Target, a bacterial transcriptional regulator: MKTLTKAEEQVMHILWNLKEGVVKQVVDEFGDDKPAYTTVATVLNVLEKKGFVTHKKIGNTNLFSPAVSKTDYTKVQFSSLLKNYFNGSFPKMATFFAKENNLGIEELEEMLKMTENELNKEKND

Starting design, a 69-residue minibinder with three helices: SHERIARLIFYIYFAVKNRRLNRRLRERVLRVLRRLADRLEREDSEEARELRSAAEFLIDLIRERYRNQ

Predicted starting complex, target first:
Amino acid sequence: MKTLTKAEEQVMHILWNLKEGVVKQVVDEFGDDKPAYTTVATVLNVLEKKGFVTHKKIGNTNLFSPAVSKTDYTKVQFSSLLKNYFNGSFPKMATFFAKENNLGIEELEEMLKMTENELNKEKND
Amino acid sequence: SHERIARLIFYIYFAVKNRRLNRRLRERVLRVLRRLADRLEREDSEEARELRSAAEFLIDLIRERYRNQ
Repeated sequence: MKTLTKAEEQVMHILWNLKEGVVKQVVDEFGDDKPAYTTVATVLNVLEKKGFVTHKKIGNTNLFSPAVSKTDYTKVQFSSLLKNYFNGSFPKMATFFAKENNLGIEELEEMLKMTENELNKEKND
Repeated sequence: SHERIARLIFYIYFAVKNRRLNRRLRERVLRVLRRLADRLEREDSEEARELRSAAEFLIDLIRERYRNQ
């Protein structure tokens, strides 16, 4: 699946929430950093070219909707992360999954504690 | 680090897939995942966006897998 820029992802998140929308509706969903109408229109056209968005015509305007569900997008991103983590190596994947069968809940709890401690330190800054 | 976050995400995924999360641990995992997603949203990098997407995927997966429990 093709990668998205930050702007493209922002527009996709807006469109997933709207279900469908015209350019003005997407623009209106931006907060204080509202982009120009033409900027959003260009991003939507790029997303359509990448296969993430489709449109239908309502009168003289295009009504855009996601062609890829949020669930499918995040699943593909997760699968890509998995492949990158193992460098596409089946033996590394097999070794990790064999260890996972022997891992207890205690290992997960330890990892959660370490992560919570790190997140709490950032909060104090 | 991003590597440590990735490792945690993978362990959570397999714990969910094997139905090894009790209710207390599930709630803790959801809280940590939400905090990570919020933290990663403030980063401006492709790796942070991928990790955020993975965290959001796990939140949805946990909600769906344990909806009736």

The site is mostly helical. Binder helix 1 lies across the target's F78, L81, Y85, F96 and M111. Helix 2 follows the target from I105 to E122, and helix 3 meets it between T74 and L81. All complexes are modeled, and the binding outcomes drawn from them are predictions, not measurements. Each mutant is made from and compared with the reference, the best design up to that point.

## Mutant 1: R4W and R49Y

Binder R4, in helix 1, forms a salt bridge with target E118, while R49, in helix 3, only grazes target L4, K6 and E9. The predicted effect of R4W with R49Y is a wash, and neither is kept. W4 rests on target T115 and Y49 on target K6, so new packing may offset the lost charge pair.

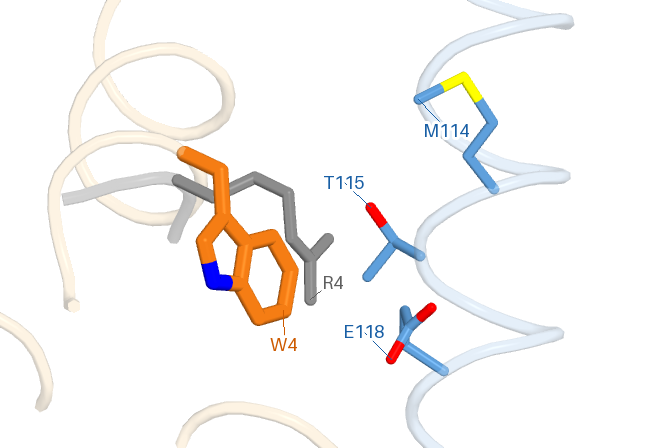
R4W near target M114, T115 and E118, with the old side chain in gray, the new one in orange and target residues in blue. These views use one predicted model apiece and draw its polar contacts as dashes; the text goes by what most predictions agree on, which may be fewer bonds.

## Mutant 2: F14V and R52S

Binder F14, in helix 1, lies against target E100, and R52, in helix 3, brushes target H13. Once F14V and R52S are in the sequence, affinity is expected to be about the same, so the reference stands. V14 still reaches E100, while S52 has no lasting contact. Neither large side chain appears essential here.

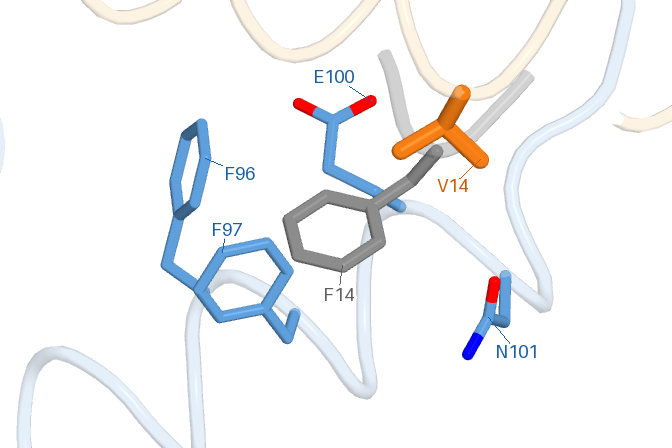
F14V near target F96, F97, E100 and N101.

## Mutant 3: R35I

Binder R35, in helix 2, packs against target L119 and hydrogen-bonds to target N120. Variant R35I is modeled as a compromised binder and is dropped. It yields no reliable pose, so its contacts are unknown. Arginine offers a long stem for packing and a polar tip for bonding, and short, nonpolar isoleucine probably cannot fill both roles.

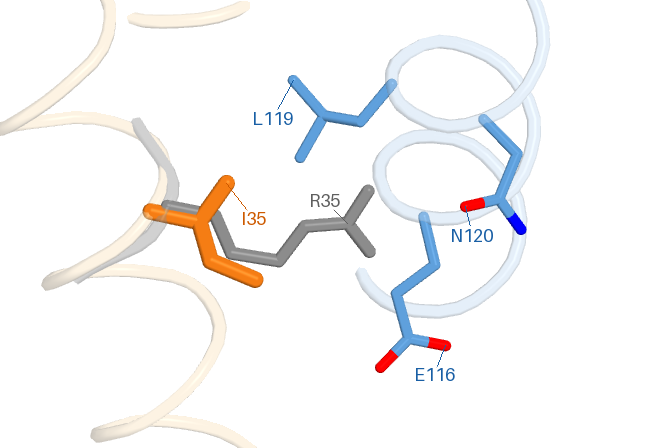
R35I near target E116, L119 and N120.

## Mutant 4: R4P and N22D

Binder R4 pairs with target E118, whereas the loop residue N22 has no stable partner. In the R4P/N22D variant, predicted recognition of the target roughly equals that of the reference, which is retained. Neither new residue holds a contact, though binder N18 gains a hydrogen bond to target N101. The E118 bridge again looks dispensable, and proline may be tolerated because it falls near the start of the helix.

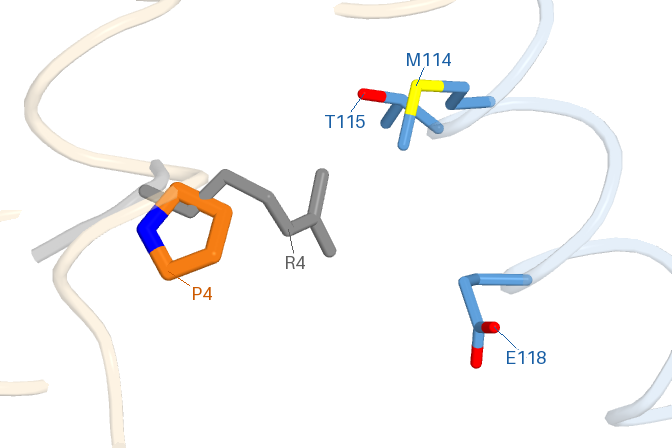
R4P near target M114, T115 and E118.

## Mutant 5: E56V

Binder E56, in helix 3, makes only glancing contact with target K70. E56V is predicted to make little difference and is not adopted. V56 has no persistent contact, and binder E50 gains a hydrogen bond to target N84. The glutamate probably contributes little in this design.

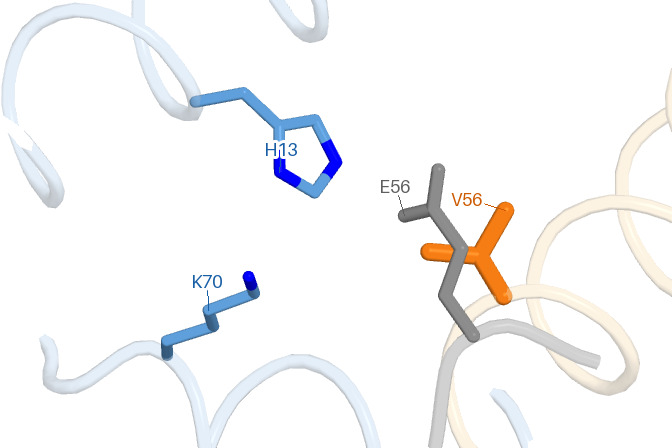
E56V near target H13 and K70.

## Mutant 6: V29D

Binder V29, in helix 2, sits against target L112. With V29D in the sequence, affinity is expected to be far lower, and the mutation is rejected. The mutant cannot be placed on the target with confidence. A carboxylate pressed against leucine would shed its water without gaining a polar partner, and it might also unsettle the binder's own fold.

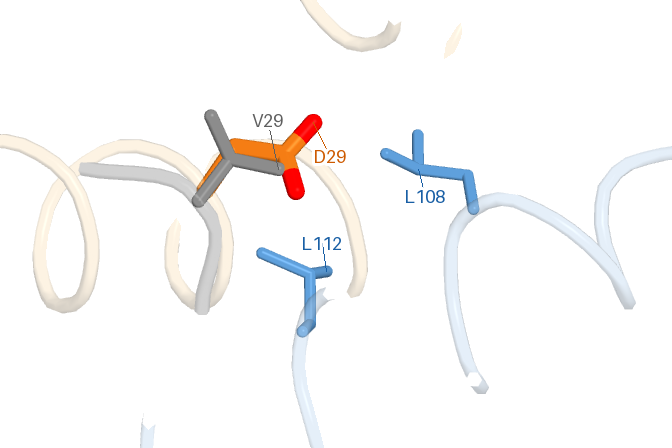
V29D overlaid on the reference pose, near target L108 and L112.

## Mutant 7: Y11K and F57Q

Binder Y11, in helix 1, contacts target F96, E100, L103 and M111, and F57, in helix 3, covers target T74, K75 and F78. Variant Y11K/F57Q behaves in the model much like the reference and does not replace it. K11 lies along target L103, L108 and M111 and forms a salt bridge with target E107. Q57 shifts to target Y73 and Q77. A gain at one position could be masking a loss at the other.

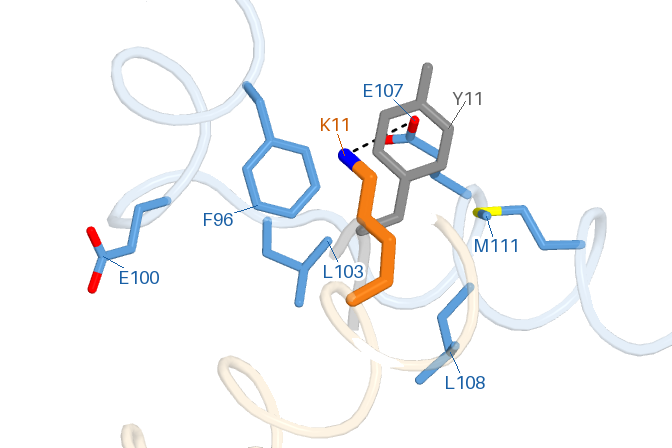
Y11K near target F96, E100, L103, E107, L108 and M111.

## Mutant 8: L8T

Binder L8, in helix 1, nestles against target M111, L112 and T115. In the L8T variant, computed recognition is on a par with the reference, which stays. T8 gives up L112 but keeps the other partners and hydrogen-bonds to T115, while binder I12 moves onto L112. These additions may compensate for the smaller side chain.

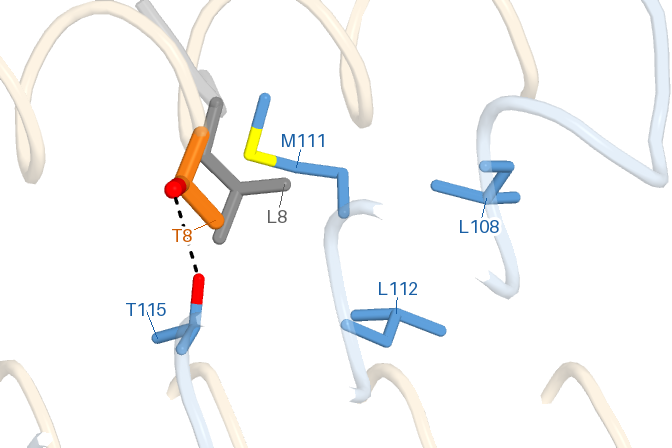
L8T near target L108, M111, L112 and T115.

## Mutant 9: F14V

Binder F14, which rests on target E100, is now mutated alone. The prediction for F14V is a wash, and phenylalanine remains. V14 packs against target F97, and binder Y11 trades target F96 for L108 and the G104 backbone. A smaller nonpolar residue apparently suffices at position 14.

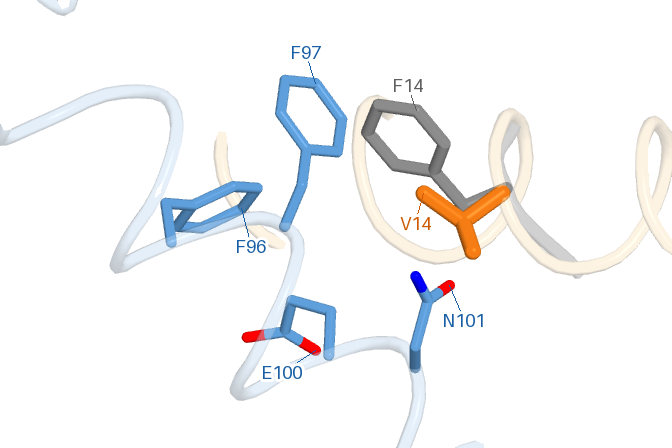
F14V near target F96, F97, E100 and N101.

## Mutant 10: Y11R

Binder Y11 lies among target F96, E100, L103 and M111. Once Y11R is in the sequence, predicted affinity is higher, and this mutant becomes the reference. R11 packs against target E100, L108 and M111, hydrogen-bonds to the target's G104 backbone and forms a salt bridge with E107. Farther away, binder D44 and R52 engage target K6 and H13.

A long cationic side chain seems to suit this nonpolar patch with its acidic rim. Lysine also reaches E107 in mutant 7, where either the accompanying F57Q or the absence of the backbone bond could account for the neutral result.

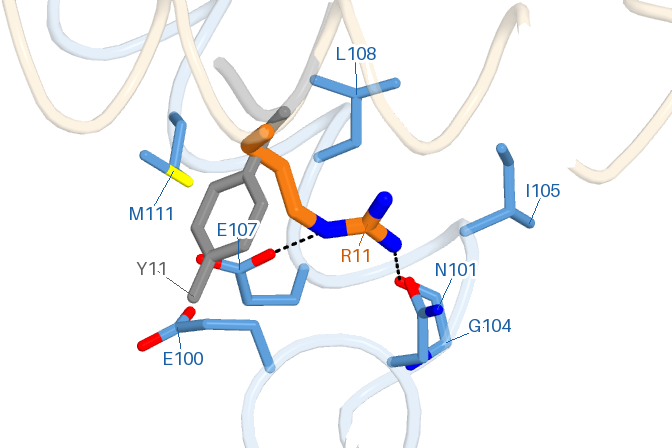
Y11R near target E100, G104, E107, L108 and M111.

## Mutant 11: R42A and F57L

Binder R42, in helix 2, has no regular contact, while F57 spans target T74, K75 and F78. Variant R42A/F57L is modeled as a poorer binder and is set aside. A42 also stays clear of the target. L57 touches target T74 and Q77 but misses K75 and F78, and binder R7 comes close to the like-charged target K99. Lost aromatic packing is a plausible cause, although R42A is not tested separately and Q57 loses the same contacts in a neutral double mutant.

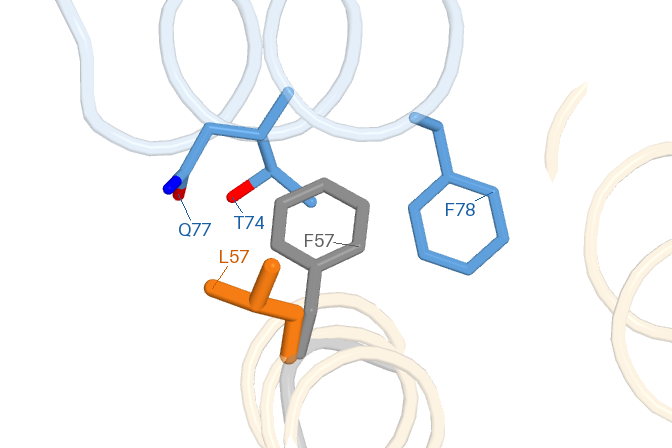
F57L near target T74, Q77 and F78, with the reference binder overlaid on the new pose.

## Mutant 12: F14Y

In the current reference, binder F14 packs against target M93 and F97. In the F14Y variant, predicted recognition is poorer, so phenylalanine is retained. Y14 keeps F97 but leaves M93 for target E100 and N101, hydrogen-bonding to the latter. The hydroxyl may draw the ring toward polar neighbors at the cost of hydrophobic contact, which fits the earlier tolerance of nonpolar valine.

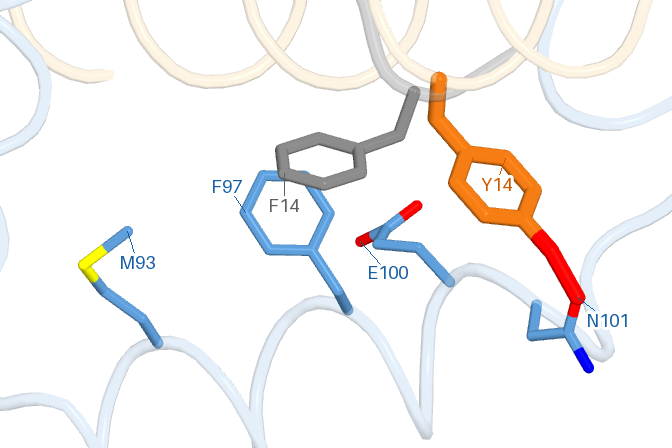
F14Y near target M93, F97, E100 and N101.

## Mutant 13: A54S

Binder A54, in helix 3, faces target F78. A54S is a predicted improvement and is carried into the reference. S54 still packs against F78, with no new hydrogen bond to the target. Elsewhere, binder E3 meets target Y85, binder I9 meets target L81, and binder E50 hydrogen-bonds to target S80. The local contact does not explain the gain, which may reflect a small change in how the helices sit.

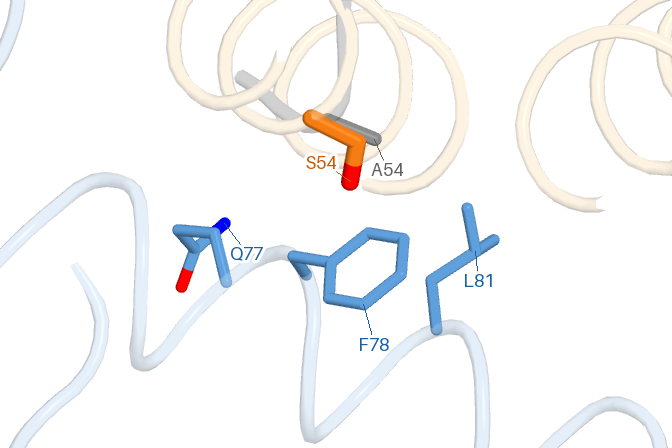
A54S near target Q77, F78 and L81.

## Mutant 14: L8I

Binder L8 contacts target M111, L112 and T115. With L8I in the sequence, affinity is expected to fall, and leucine stays. I8 keeps M111 and T115 but loses L112. That loss alone is an insufficient explanation, since the similarly branched threonine also loses L112 without a penalty, albeit in an earlier reference. Isoleucine may fare worse because it has no compensating hydrogen bond to T115.

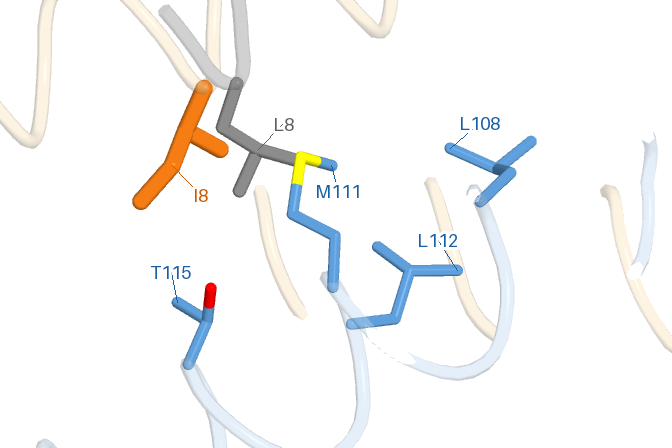
L8I near target L108, M111, L112 and T115.

## Mutant 15: R20D

The binder's loop residue R20 hydrogen-bonds to the backbone of target L103 in the current reference. Variant R20D is computed to bind about as well and is not taken forward. D20 makes no sustained contact. The original bond comes and goes among earlier mutants, which suggests that it carries little weight.

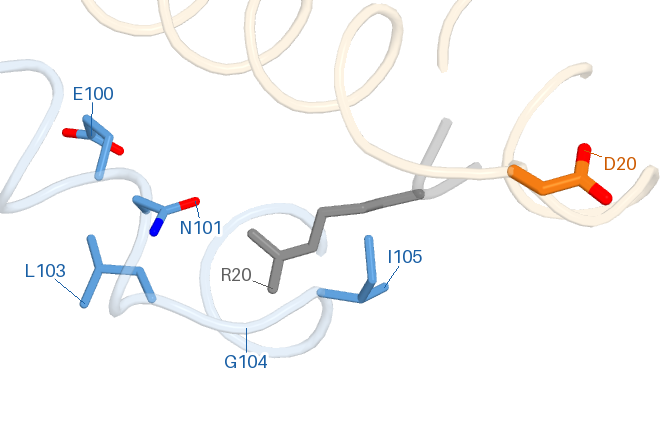
R20D near target E100, N101, L103, G104 and I105.

## Mutant 16: L36M and D60E

Binder L36, in helix 2, lies on target T115 and L119, and D60, in helix 3, skims target T71. In the L36M/D60E variant, predicted recognition matches that of the reference, which is kept. M36 retains only T115, and E60 has no settled partner. Both mutations preserve side-chain character, which probably limits their effect.

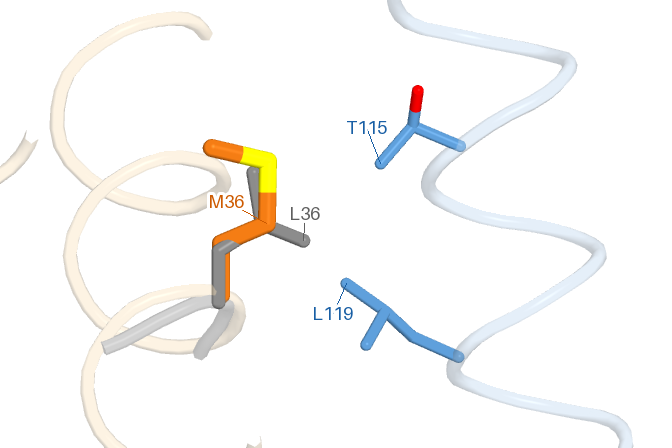
L36M near target T115 and L119.

## Mutant 17: V32G

Binder V32, in helix 2, fits against target L112, T115 and E116. V32G is a predicted impairment and is discarded. G32 only grazes L112 and E116, and helix 3 loses contacts with target T5, E9 and S80. Removing the side chain likely leaves a gap in the interface, and glycine may also loosen the helix.

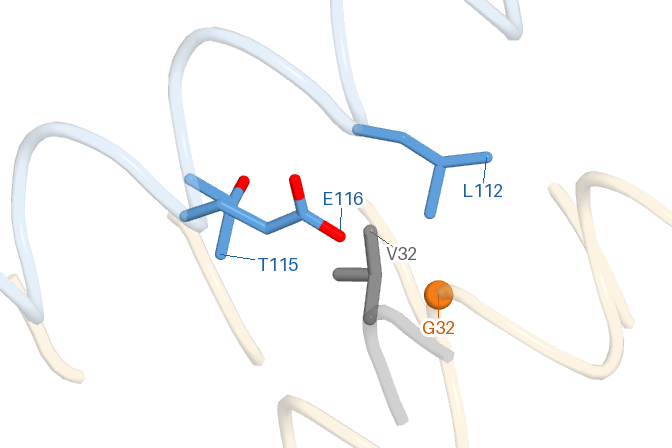
V32G near target L112, T115 and E116.

## Mutant 18: R39K

Binder R39, in helix 2, packs against target L119 and E122 and forms a salt bridge with the latter. Once R39K is in the sequence, modeled affinity is essentially unchanged, so arginine remains. K39 reproduces both the packing and the bridge, suggesting that length and positive charge are what count here.

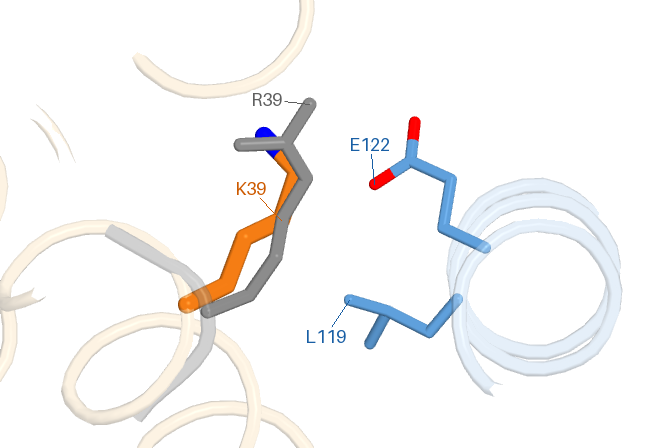
R39K near target L119 and E122.

## Mutant 19: A6I and E56D

Binder A6, in helix 1, touches target Y85, and E56 now forms a salt bridge with target K70. Variant A6I/E56D is modeled as an improved binder and becomes the reference. I6 reaches target L81 as well as Y85, while D56 keeps the bridge and also packs against K70. Fuller hydrophobic coverage and a closer-fitting acid could each help, but their contributions cannot be separated.

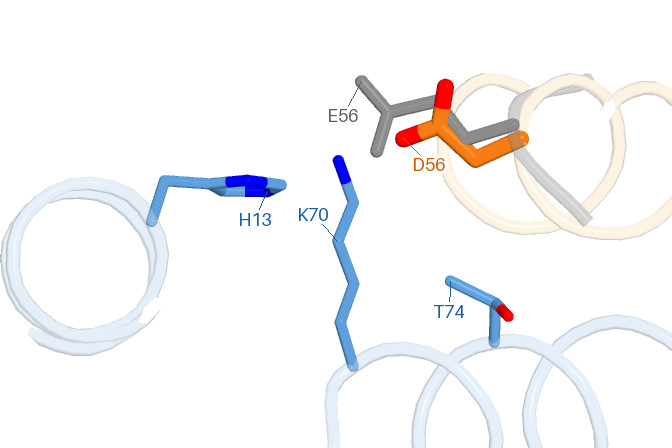
E56D near target H13, K70 and T74.

## The best design

The best design overall carries A6I, Y11R, A54S and E56D. It is predicted to bind far better than the starting design, with a confidently modeled interface.

Final sequence: SHERIIRLIFRIYFAVKNRRLNRRLRERVLRVLRRLADRLEREDSEEARELRSSADFLIDLIRERYRNQ

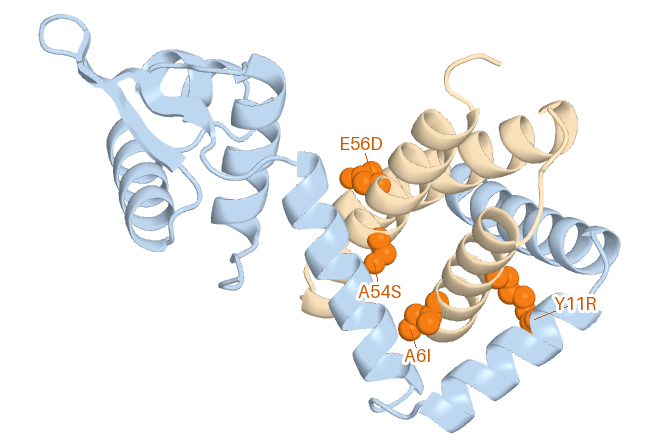
The whole final complex, with the target in pale blue, the binder in pale orange and side chains that differ from the start as orange spheres.

The predictions favor nonpolar coverage of two target surfaces. Around target F78, L81 and Y85, the binder supplies I6, I9, F10, Y13, L51 and F57, with a small serine at 54. Of these, I9, F10, Y13 and L51 are never mutated, so their role is inferred from contacts alone. Along target M111, L112, T115 and L119, it supplies L8, V29, V32 and L36.

At the rim, the models favor long basic side chains that both pack and bond. Binder R11 lies against target L103 and M111 and reaches a nearby glutamate, E100 in the final model. Binder R35 spans target L119 and N120, and either arginine or lysine at 39 pairs with target E122. Binder positions 4 and 20 appear permissive, and aspartate at 56 suits target K70 without a demonstrated benefit of its own.

The predictions argue most strongly against an acid at binder position 29. They also disfavor glycine at 32, isoleucine at 8 or 35, tyrosine at 14 and, less certainly, leucine at 57.